The binder covers a surface made of acidic strands and loops beside a leucine-rich helix that ends in lysines. This surface belongs to a DUF3006 domain-containing protein from Bacillales, and the binder is an antibody Fv.

Target sequence: MNSNKYTLDRYEENVGVLLLKGDESQELLVDRDKLAGAKEGDILLVETDGSNEVLKVTVLEEETKVTKEKIEGLLEMLKNKKL

Starting design: VH: QVQLQESGPGLVKPSQTLSLTCSFSGFGRSFKVTYVGWIRQPSGKGLEWLAHIEYKDNKYYNPSLKSRLTISKDTSKNQVSLKITSVTAADTAVYFCARLLARRQYFASWGQGTLVTVSS VL: DIQMTQSTSSLSASVGDRVTITCRASQSILIALNWYQQKPGKAVKLLIYWAIISPSGVPSRFSGSGSGTDYTLTISSLQQEDFATYFCQQFWDDSFTFGQGTKLEIK

In silico complex, binder last:
């Protein structure tokens, strides 16, 4: 059993694309129904088995808030500038 | 562990079409949702983005080269391909494929690169 | 097109030195800039994104700064493994323009 932190980067249809915190070049794909309504930008604690099957997902609310302020603010500024 | 590997012809004659393939291992389902881009580097020079392809087959090309470029993917083979038509010596470079994380707009997980020389 | 200029193509330095590498954009890009490290025979590695943010796993001696048109990558105490070529890359527009690179060499 492994426990790692991920950022939910985006949804592509019914698949969530999670990026490993600490090495965002490493992706984990998780079916949307296992993500329990997590939103893009959320920081997740993800528990997996030895074959990387997702066992449990927990939204880390405080870490999400801190990260959201840092990154999402920059992304929103970029989107608004191009509008 | 995700690995990207470029393959190409090594040597191409002027006016021919250059065909490159990026192969992915360790991706499984990740390949279908992965954004893949091509970047090249002429000897002793900088990096130049060529094209990228997204999950739903949306394709983006460097505007200065767009008329000569075709990017495509084959999900059954876990491959992304790039074709460059009417090559000249200016197309001699090391060609890299890499994952593009579109939300953060940077190139992660680069391949080692493959040298292509355009020479008669 | 947004041009990215790294005015220094080559730098010589010694282990332990503080090194700065600069990158200038032809227009304001509002910190939409990344830094990469390239070593011969190795995959290109992301060092800094959004001009200032270090991914976890990148050594803390690497830091980015800048705004508007002028950006800097700093290596606070150069290590043997840091001799490489460094590229900036903008993502403000849809063209993903890179700088020409700055090669960091052993003095």
């Amino acid at each position: 059993m492994n426990s790692n932190k991920y950022t939910l980067d985006r949804y592509e249809e019914n698949v969530g694309v999670l990026l490993l915190k600490g090495d965002e070049s490493q992706e984990l794909l998780v079916d949307r129904d296992k993500l329990a309504g997590a939103k893009e930008g959320d920081i997740l604690l993800v528990e997996t088995d030895g074959s990387n099957e997702v066992l449990k997902v927990t939204v880390l609310e405080e870490e999400t808030k801190v990260t959201k302020e840092k990154i999402e603010g920059l992304l929103e500024m970029l989107k608004n500038k191009k509008l | 562990q995700v690995q990207l590997q470029e393959s190409g012809p090594g040597l191409v004659k002027p006016s021919q079409t250059l065909s490159l393939t990026c192969s992915f291992s360790g991706f499984g389902r990740s390949f279908k949702v992965t954004y893949v881009g091509w970047i090249r580097q002429p000897s002793g020079k900088g990096l130049e983005w060529l094209a990228h392809i997204e999950y739903k087959d949306n394709k983006y090309y460097n505007p200065s080269l767009k008329s000569r470029l075709t990017i495509s993917k084959d999900t059954s083979k876990n491959q992304v391909s790039l074709k460059i038509t009417s090559v000249t010596a200016a197309d001699t470079a090391v060609y890299f494929c890499a994952r593009l994380l579109a939300r953060r707009q940077y190139f992660a997980s680069w391949g080692q690169g493959t040298l292509v020389t355009v020479s008669s | 097109d947004i041009q990215m200029t790294q005015s220094t193509s080559s730098l010589s330095a010694s282990v332990g030195d503080r090194v700065t590498i600069t990158c200038r954009a032809s227009q304001s890009i509002l910190i939409a800039l990344n830094w990469y490290q390239q070593k011969p025979g190795k995959a290109v590695k992301l060092l800094i994104y959004w001009a200032i943010i270090s991914p976890s796993g990148v050594p803390s001696r690497f830091s980015g700064s800048g705004s508007g048109t002028d950006y800097t990558l700093t290596i606070s105490s150069l290590q043997q493994e840091d001799f490489a070529t460094y590229f900036c890359q903008q993502f403000w527009d849809d063209s993903f323009t890179f700088g020409q690179g700055t090669k960091l060499e052993i003095k």

All structures are computed, and so is every verdict on whether a replacement strengthens, weakens or maintains binding; nothing is measured. Binder residues are marked heavy or light and numbered sequentially along each chain. Each mutant is compared with the parent, the best design so far.

What does light S56H/D94R do to predicted binding?

Prediction: It is weaker, and the parent stays. In the parent, light Ser56 rests against target Gly22, and light Asp94 grazes target Lys82. The mutant cannot be placed reliably on the target, so its contacts offer no explanation.

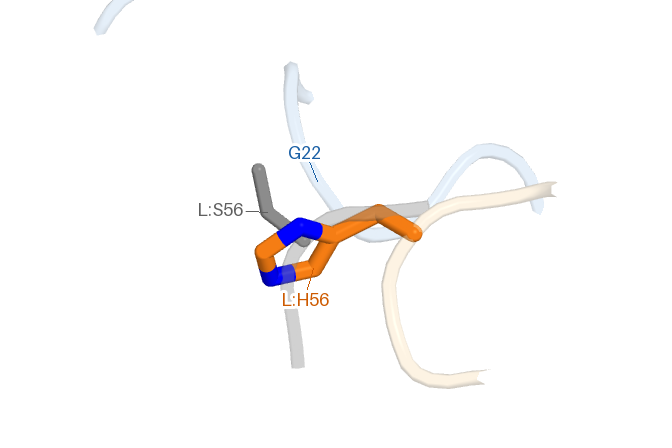
Light S56H near target Gly22, with the old side chain gray, the new one orange and the target blue. The close-ups each come from a single predicted structure, whose polar contacts are dashed; the discussion ignores those that don't recur across predictions.

How does heavy S30R/light L30G compare with the parent?

Prediction: It scores about level and is not kept. Heavy Arg30 lies along target Glu27 and Leu29, which serine only brushes, while light Gly30 gives up leucine's contact with target Lys81. A gain and a loss may cancel, or both may matter little.

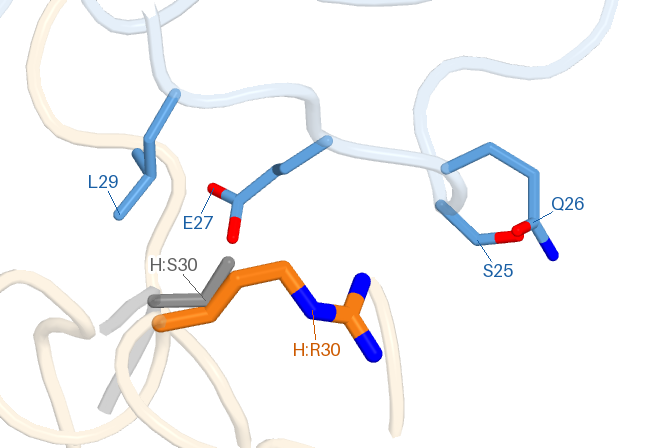
Heavy S30R with target Ser25, Gln26, Glu27 and Leu29.

What follows from heavy V33Y?

Prediction: The mutant outperforms the parent in silico and takes its place. Like valine, heavy Tyr33 makes a backbone hydrogen bond to target Arg10 and touches target Glu12 and Leu29, but it reaches toward target Val15 where valine meets Val17. The larger ring probably covers this partly hydrophobic patch more fully.

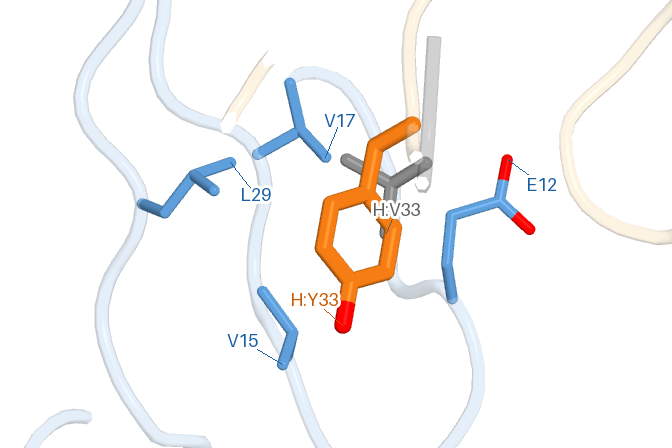
Heavy V33Y with target Glu12, Val15, Val17 and Leu29.

How does heavy R103S/light I31Y fare?

Prediction: It scores below the parent and is dropped. Heavy Arg103 forms salt bridges with target Glu40 and Glu72, hydrogen-bonds to the backbone of target Asp9 and touches target Leu75; serine hardly reaches the surface. Light residue 31 meets target Leu74 either way. Losing arginine's reach and charge is the likelier cause, although the replacements are not separated.

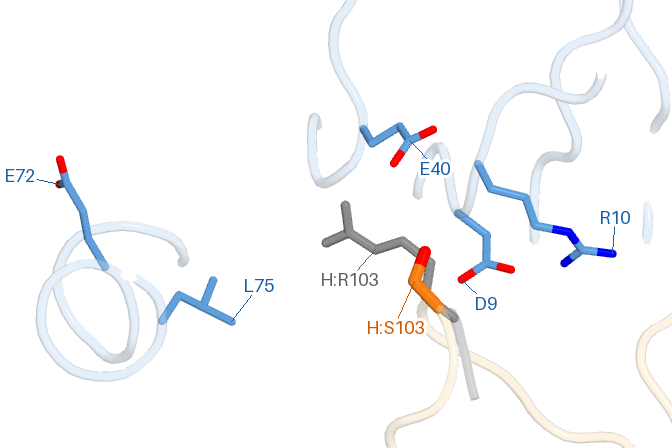
Heavy R103S with target Asp9, Arg10, Glu40, Glu72 and Leu75.

What happens with heavy Y35F/light W50F?

Prediction: Modelled binding weakens, so the parent remains. Without its hydroxyl, heavy residue 35 loses the hydrogen bond to target Glu12, and it only skims target Arg10. On the target helix, light Phe50 touches Leu74 and Leu75, whereas tryptophan spans Leu74 and Leu78. Either the missing bond or the smaller ring could be responsible.

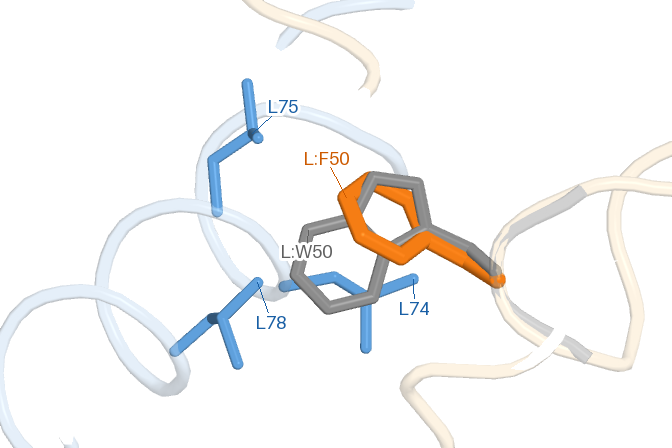
Light W50F with target Leu74, Leu75 and Leu78.

Where does heavy E54A/light A32G stand?

Prediction: It underperforms in silico and is set aside. Neither position touches the target steadily, before or after, so direct contacts do not explain the result. The effect may be indirect, through loop shape: heavy Arg103 loses its salt bridge to target Glu72, while heavy Arg104 gains one to target Asp9.

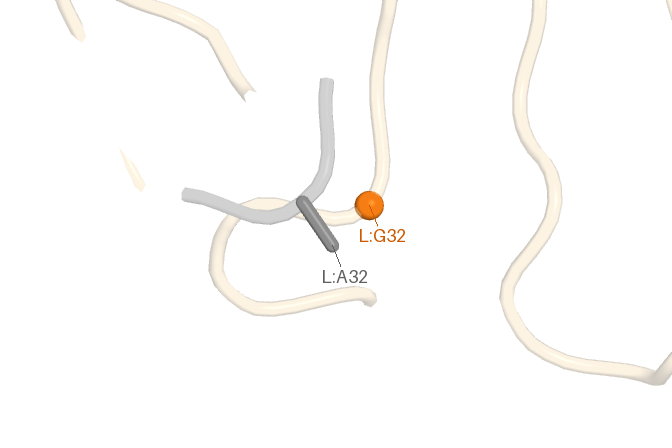
Light A32G, with no target residue close enough to be drawn.

What is the effect of heavy S30R/light W92Y?

Prediction: Computed binding is stronger, and both replacements are carried forward. Heavy Arg30 keeps serine's contact with target Leu29 and extends to target Glu27. Light Tyr92 sits against target Leu78 and Lys81, as tryptophan does, and adds a hydrogen bond to that lysine. Nearby, light Asp94 gains a salt bridge to target Lys82. A ring with a polar tip plausibly suits this mixed surface, but neither replacement is tested alone.

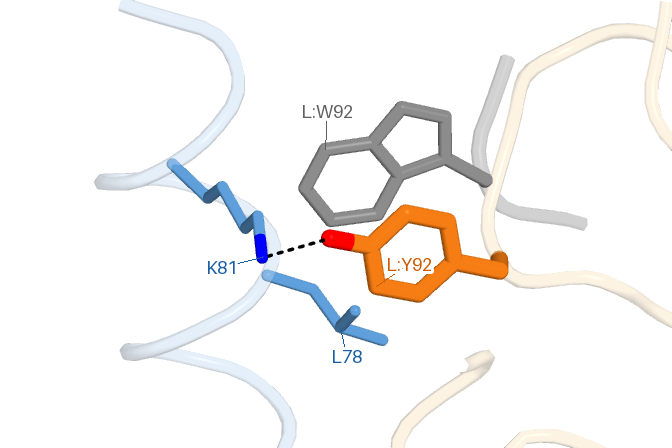
Light W92Y with target Leu78 and Lys81.

How does the design respond to heavy L101N/A102P?

Prediction: The mutant scores above the parent and succeeds it. Heavy Asn101 trades leucine's contact with target Ser25 for a hydrogen bond to target Asp9. Heavy Pro102 settles against target Arg10, where alanine makes only glancing contacts with the surface, and heavy Arg104 gains a salt bridge to target Asp9. Together, a polar donor and a stiffer backbone may fit the loop to this acidic site.

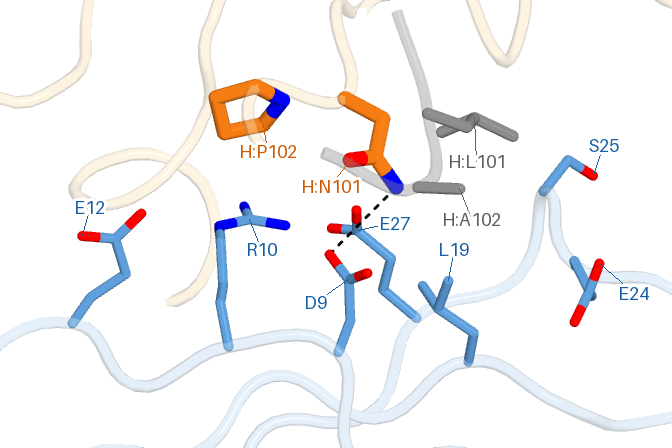
Heavy L101N/A102P with target residues including Asp9, Arg10, Leu19, Glu24 and Ser25.

Does light I53L alter predicted binding?

Prediction: It is essentially unchanged, and isoleucine stays. Light Leu53 retains the contact with target Leu74 and adds target Ile71. These similar hydrophobic side chains seem to serve equally well, so an extra contact need not mean an advantage.

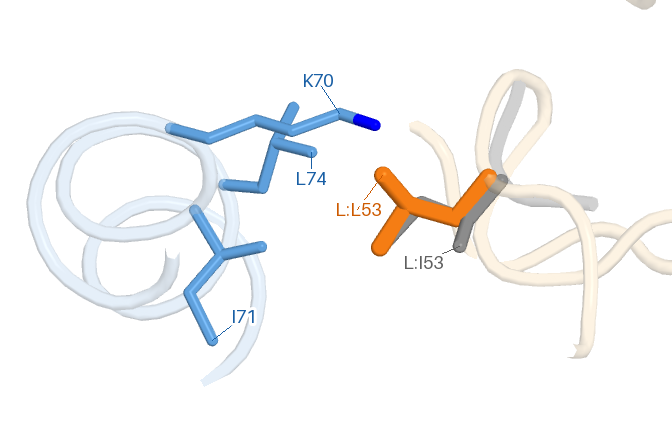
Light I53L with target Lys70, Ile71 and Leu74.

What comes of heavy Y33S?

Prediction: It scores far below the parent, and tyrosine is retained. Heavy Tyr33 covers target Glu12, Val15 and Leu29, while serine holds only Val15. With tyrosine also favored over valine, the inference is that this position rewards a large side chain that spans the patch.

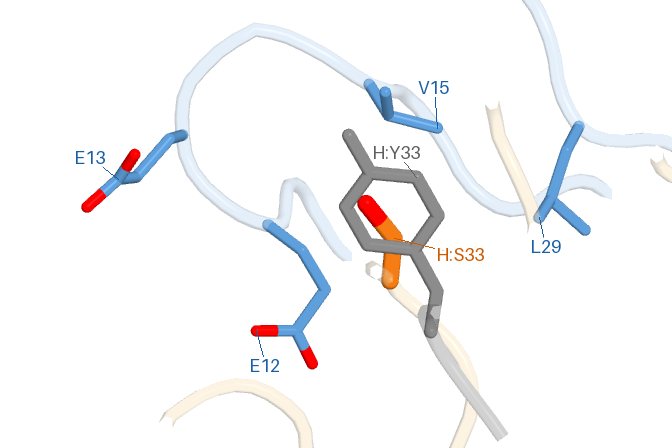
Heavy Y33S with target Glu12, Glu13, Val15 and Leu29.

How does heavy Y55K/P102E perform?

Prediction: It underperforms the parent in silico and is discarded. Heavy Tyr55 lies against target Glu12 and Glu13 and hydrogen-bonds to the latter; lysine offers a salt bridge to Glu12 instead. Heavy Glu102 loses proline's contact with target Arg10 and finds no lasting partner. The new charge pair apparently cannot make up for what is lost, though the cost cannot be assigned to one position.

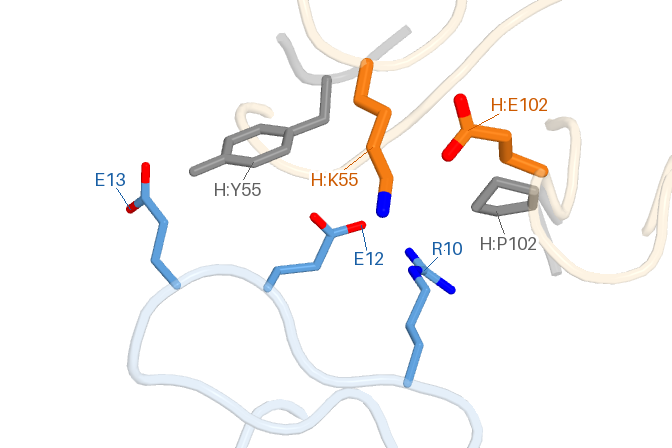
Heavy Y55K/P102E with target Arg10, Glu12 and Glu13.

What does light I31V/P55F do?

Prediction: Expected binding is stronger, making this mutant the parent. Light Val31 meets target Leu74, Met77 and Leu78, just as isoleucine does. Light Phe55 leans on target Glu24 and Ser25, whereas proline scarcely reaches Glu24. Elsewhere, heavy Lys56 gains a salt bridge to target Glu13. The ring's broader coverage is a plausible reason, but valine may contribute too.

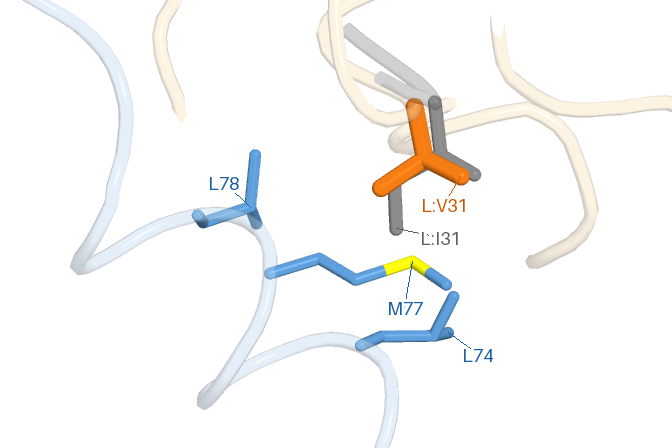
Light I31V with target Leu74, Met77 and Leu78.

What is the outcome of heavy N101D?

Prediction: Modelled binding is far weaker, so asparagine stays. The hydrogen bond from heavy Asn101 to target Asp9 gives way to a close approach of negative charges. Because the side chains are nearly the same size, repulsion and the missing donor are the likely causes.

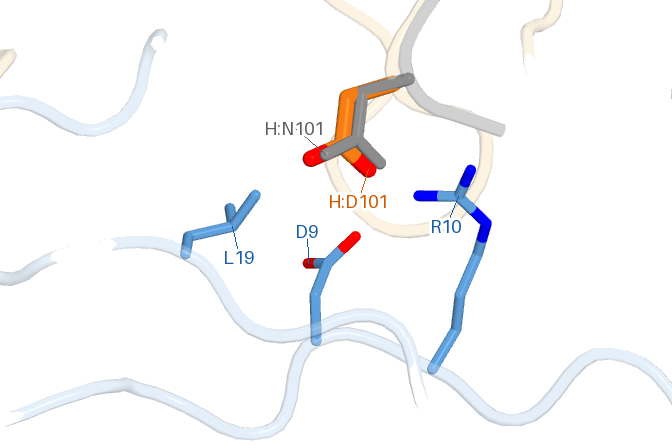
Heavy N101D with target Asp9, Arg10 and Leu19.

How does light D94T compare?

Prediction: It roughly ties with the parent and is not adopted. Light Asp94 only brushes target Lys82 in this parent, and threonine makes no persistent contact. The salt bridge seen here earlier appears dispensable.

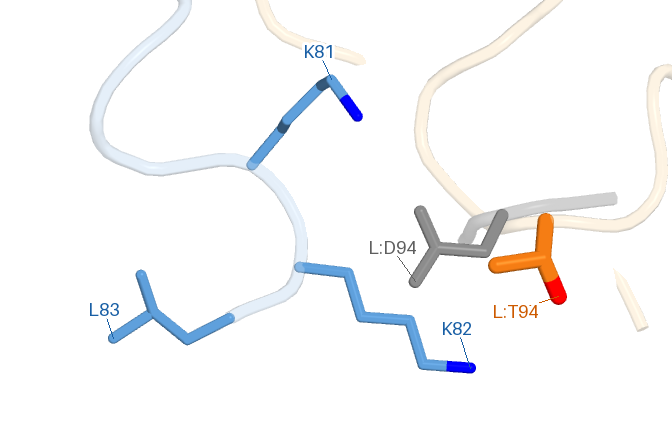
Light D94T with target Lys81, Lys82 and Leu83.

What results from heavy R104Y/light F55K?

Prediction: The mutant underperforms by a wide margin in silico and is rejected. Heavy Arg104 forms salt bridges with target Asp9 and Glu24 and touches target Leu19; tyrosine meets target Ile71 instead. Light Lys55 pairs with target Glu24 but gives up the ring's coverage of Glu24 and Ser25. Heavy Arg29, Arg99 and Arg103 also lose polar contacts. Disruption of this network probably explains the drop, with each replacement's share unknown.

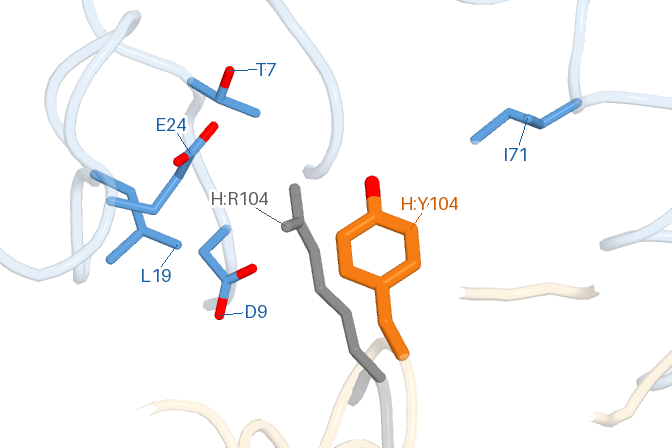
Heavy R104Y with target Thr7, Asp9, Leu19, Glu24 and Ile71.

The best design combines heavy S30R/V33Y/L101N/A102P with light I31V/P55F/W92Y. It scores far above the starting design, and its interface is predicted with confidence.

Final design: VH: QVQLQESGPGLVKPSQTLSLTCSFSGFGRRFKYTYVGWIRQPSGKGLEWLAHIEYKDNKYYNPSLKSRLTISKDTSKNQVSLKITSVTAADTAVYFCARLNPRRQYFASWGQGTLVTVSS VL: DIQMTQSTSSLSASVGDRVTITCRASQSILVALNWYQQKPGKAVKLLIYWAIISFSGVPSRFSGSGSGTDYTLTISSLQQEDFATYFCQQFYDDSFTFGQGTKLEIK

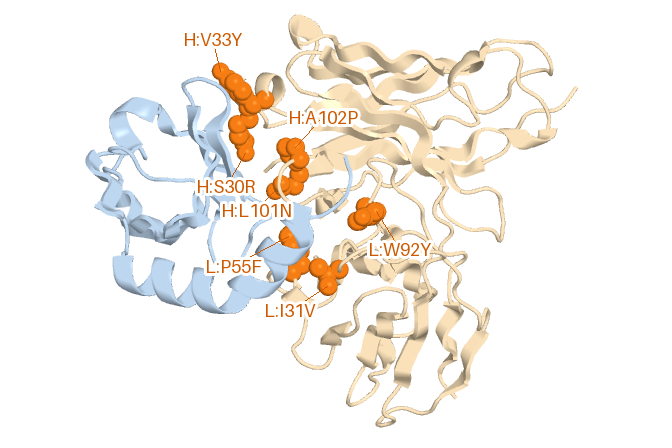
The final complex, with the target pale blue, the binder pale orange and side chains that differ from the start as orange spheres.

On the target's acidic strands and loops, the predictions favor positive charges and hydrogen-bond donors. Heavy Arg29 pairs with target Asp31, heavy Lys56 with target Glu13, heavy Arg99 with target Glu27, and heavy Arg104 with target Asp9 and Glu24. Single replacements give the clearest support to a large aromatic residue at heavy 33 and a neutral donor over an acid at heavy 101. Support for heavy Arg30, Tyr35, Tyr55, Pro102, Arg103 and Arg104, and for light Phe55, comes only from paired replacements.

Along the target helix, the favored design uses hydrophobic and aromatic side chains: light Val31, Trp50, Phe91 and Tyr92, with isoleucine or leucine at light 53. The predictions argue most directly against a small polar residue at heavy 33 and a negative charge facing target Asp9. They also caution against removing the arginines at heavy 103 and 104, or trading a well-seated ring for a lysine salt bridge.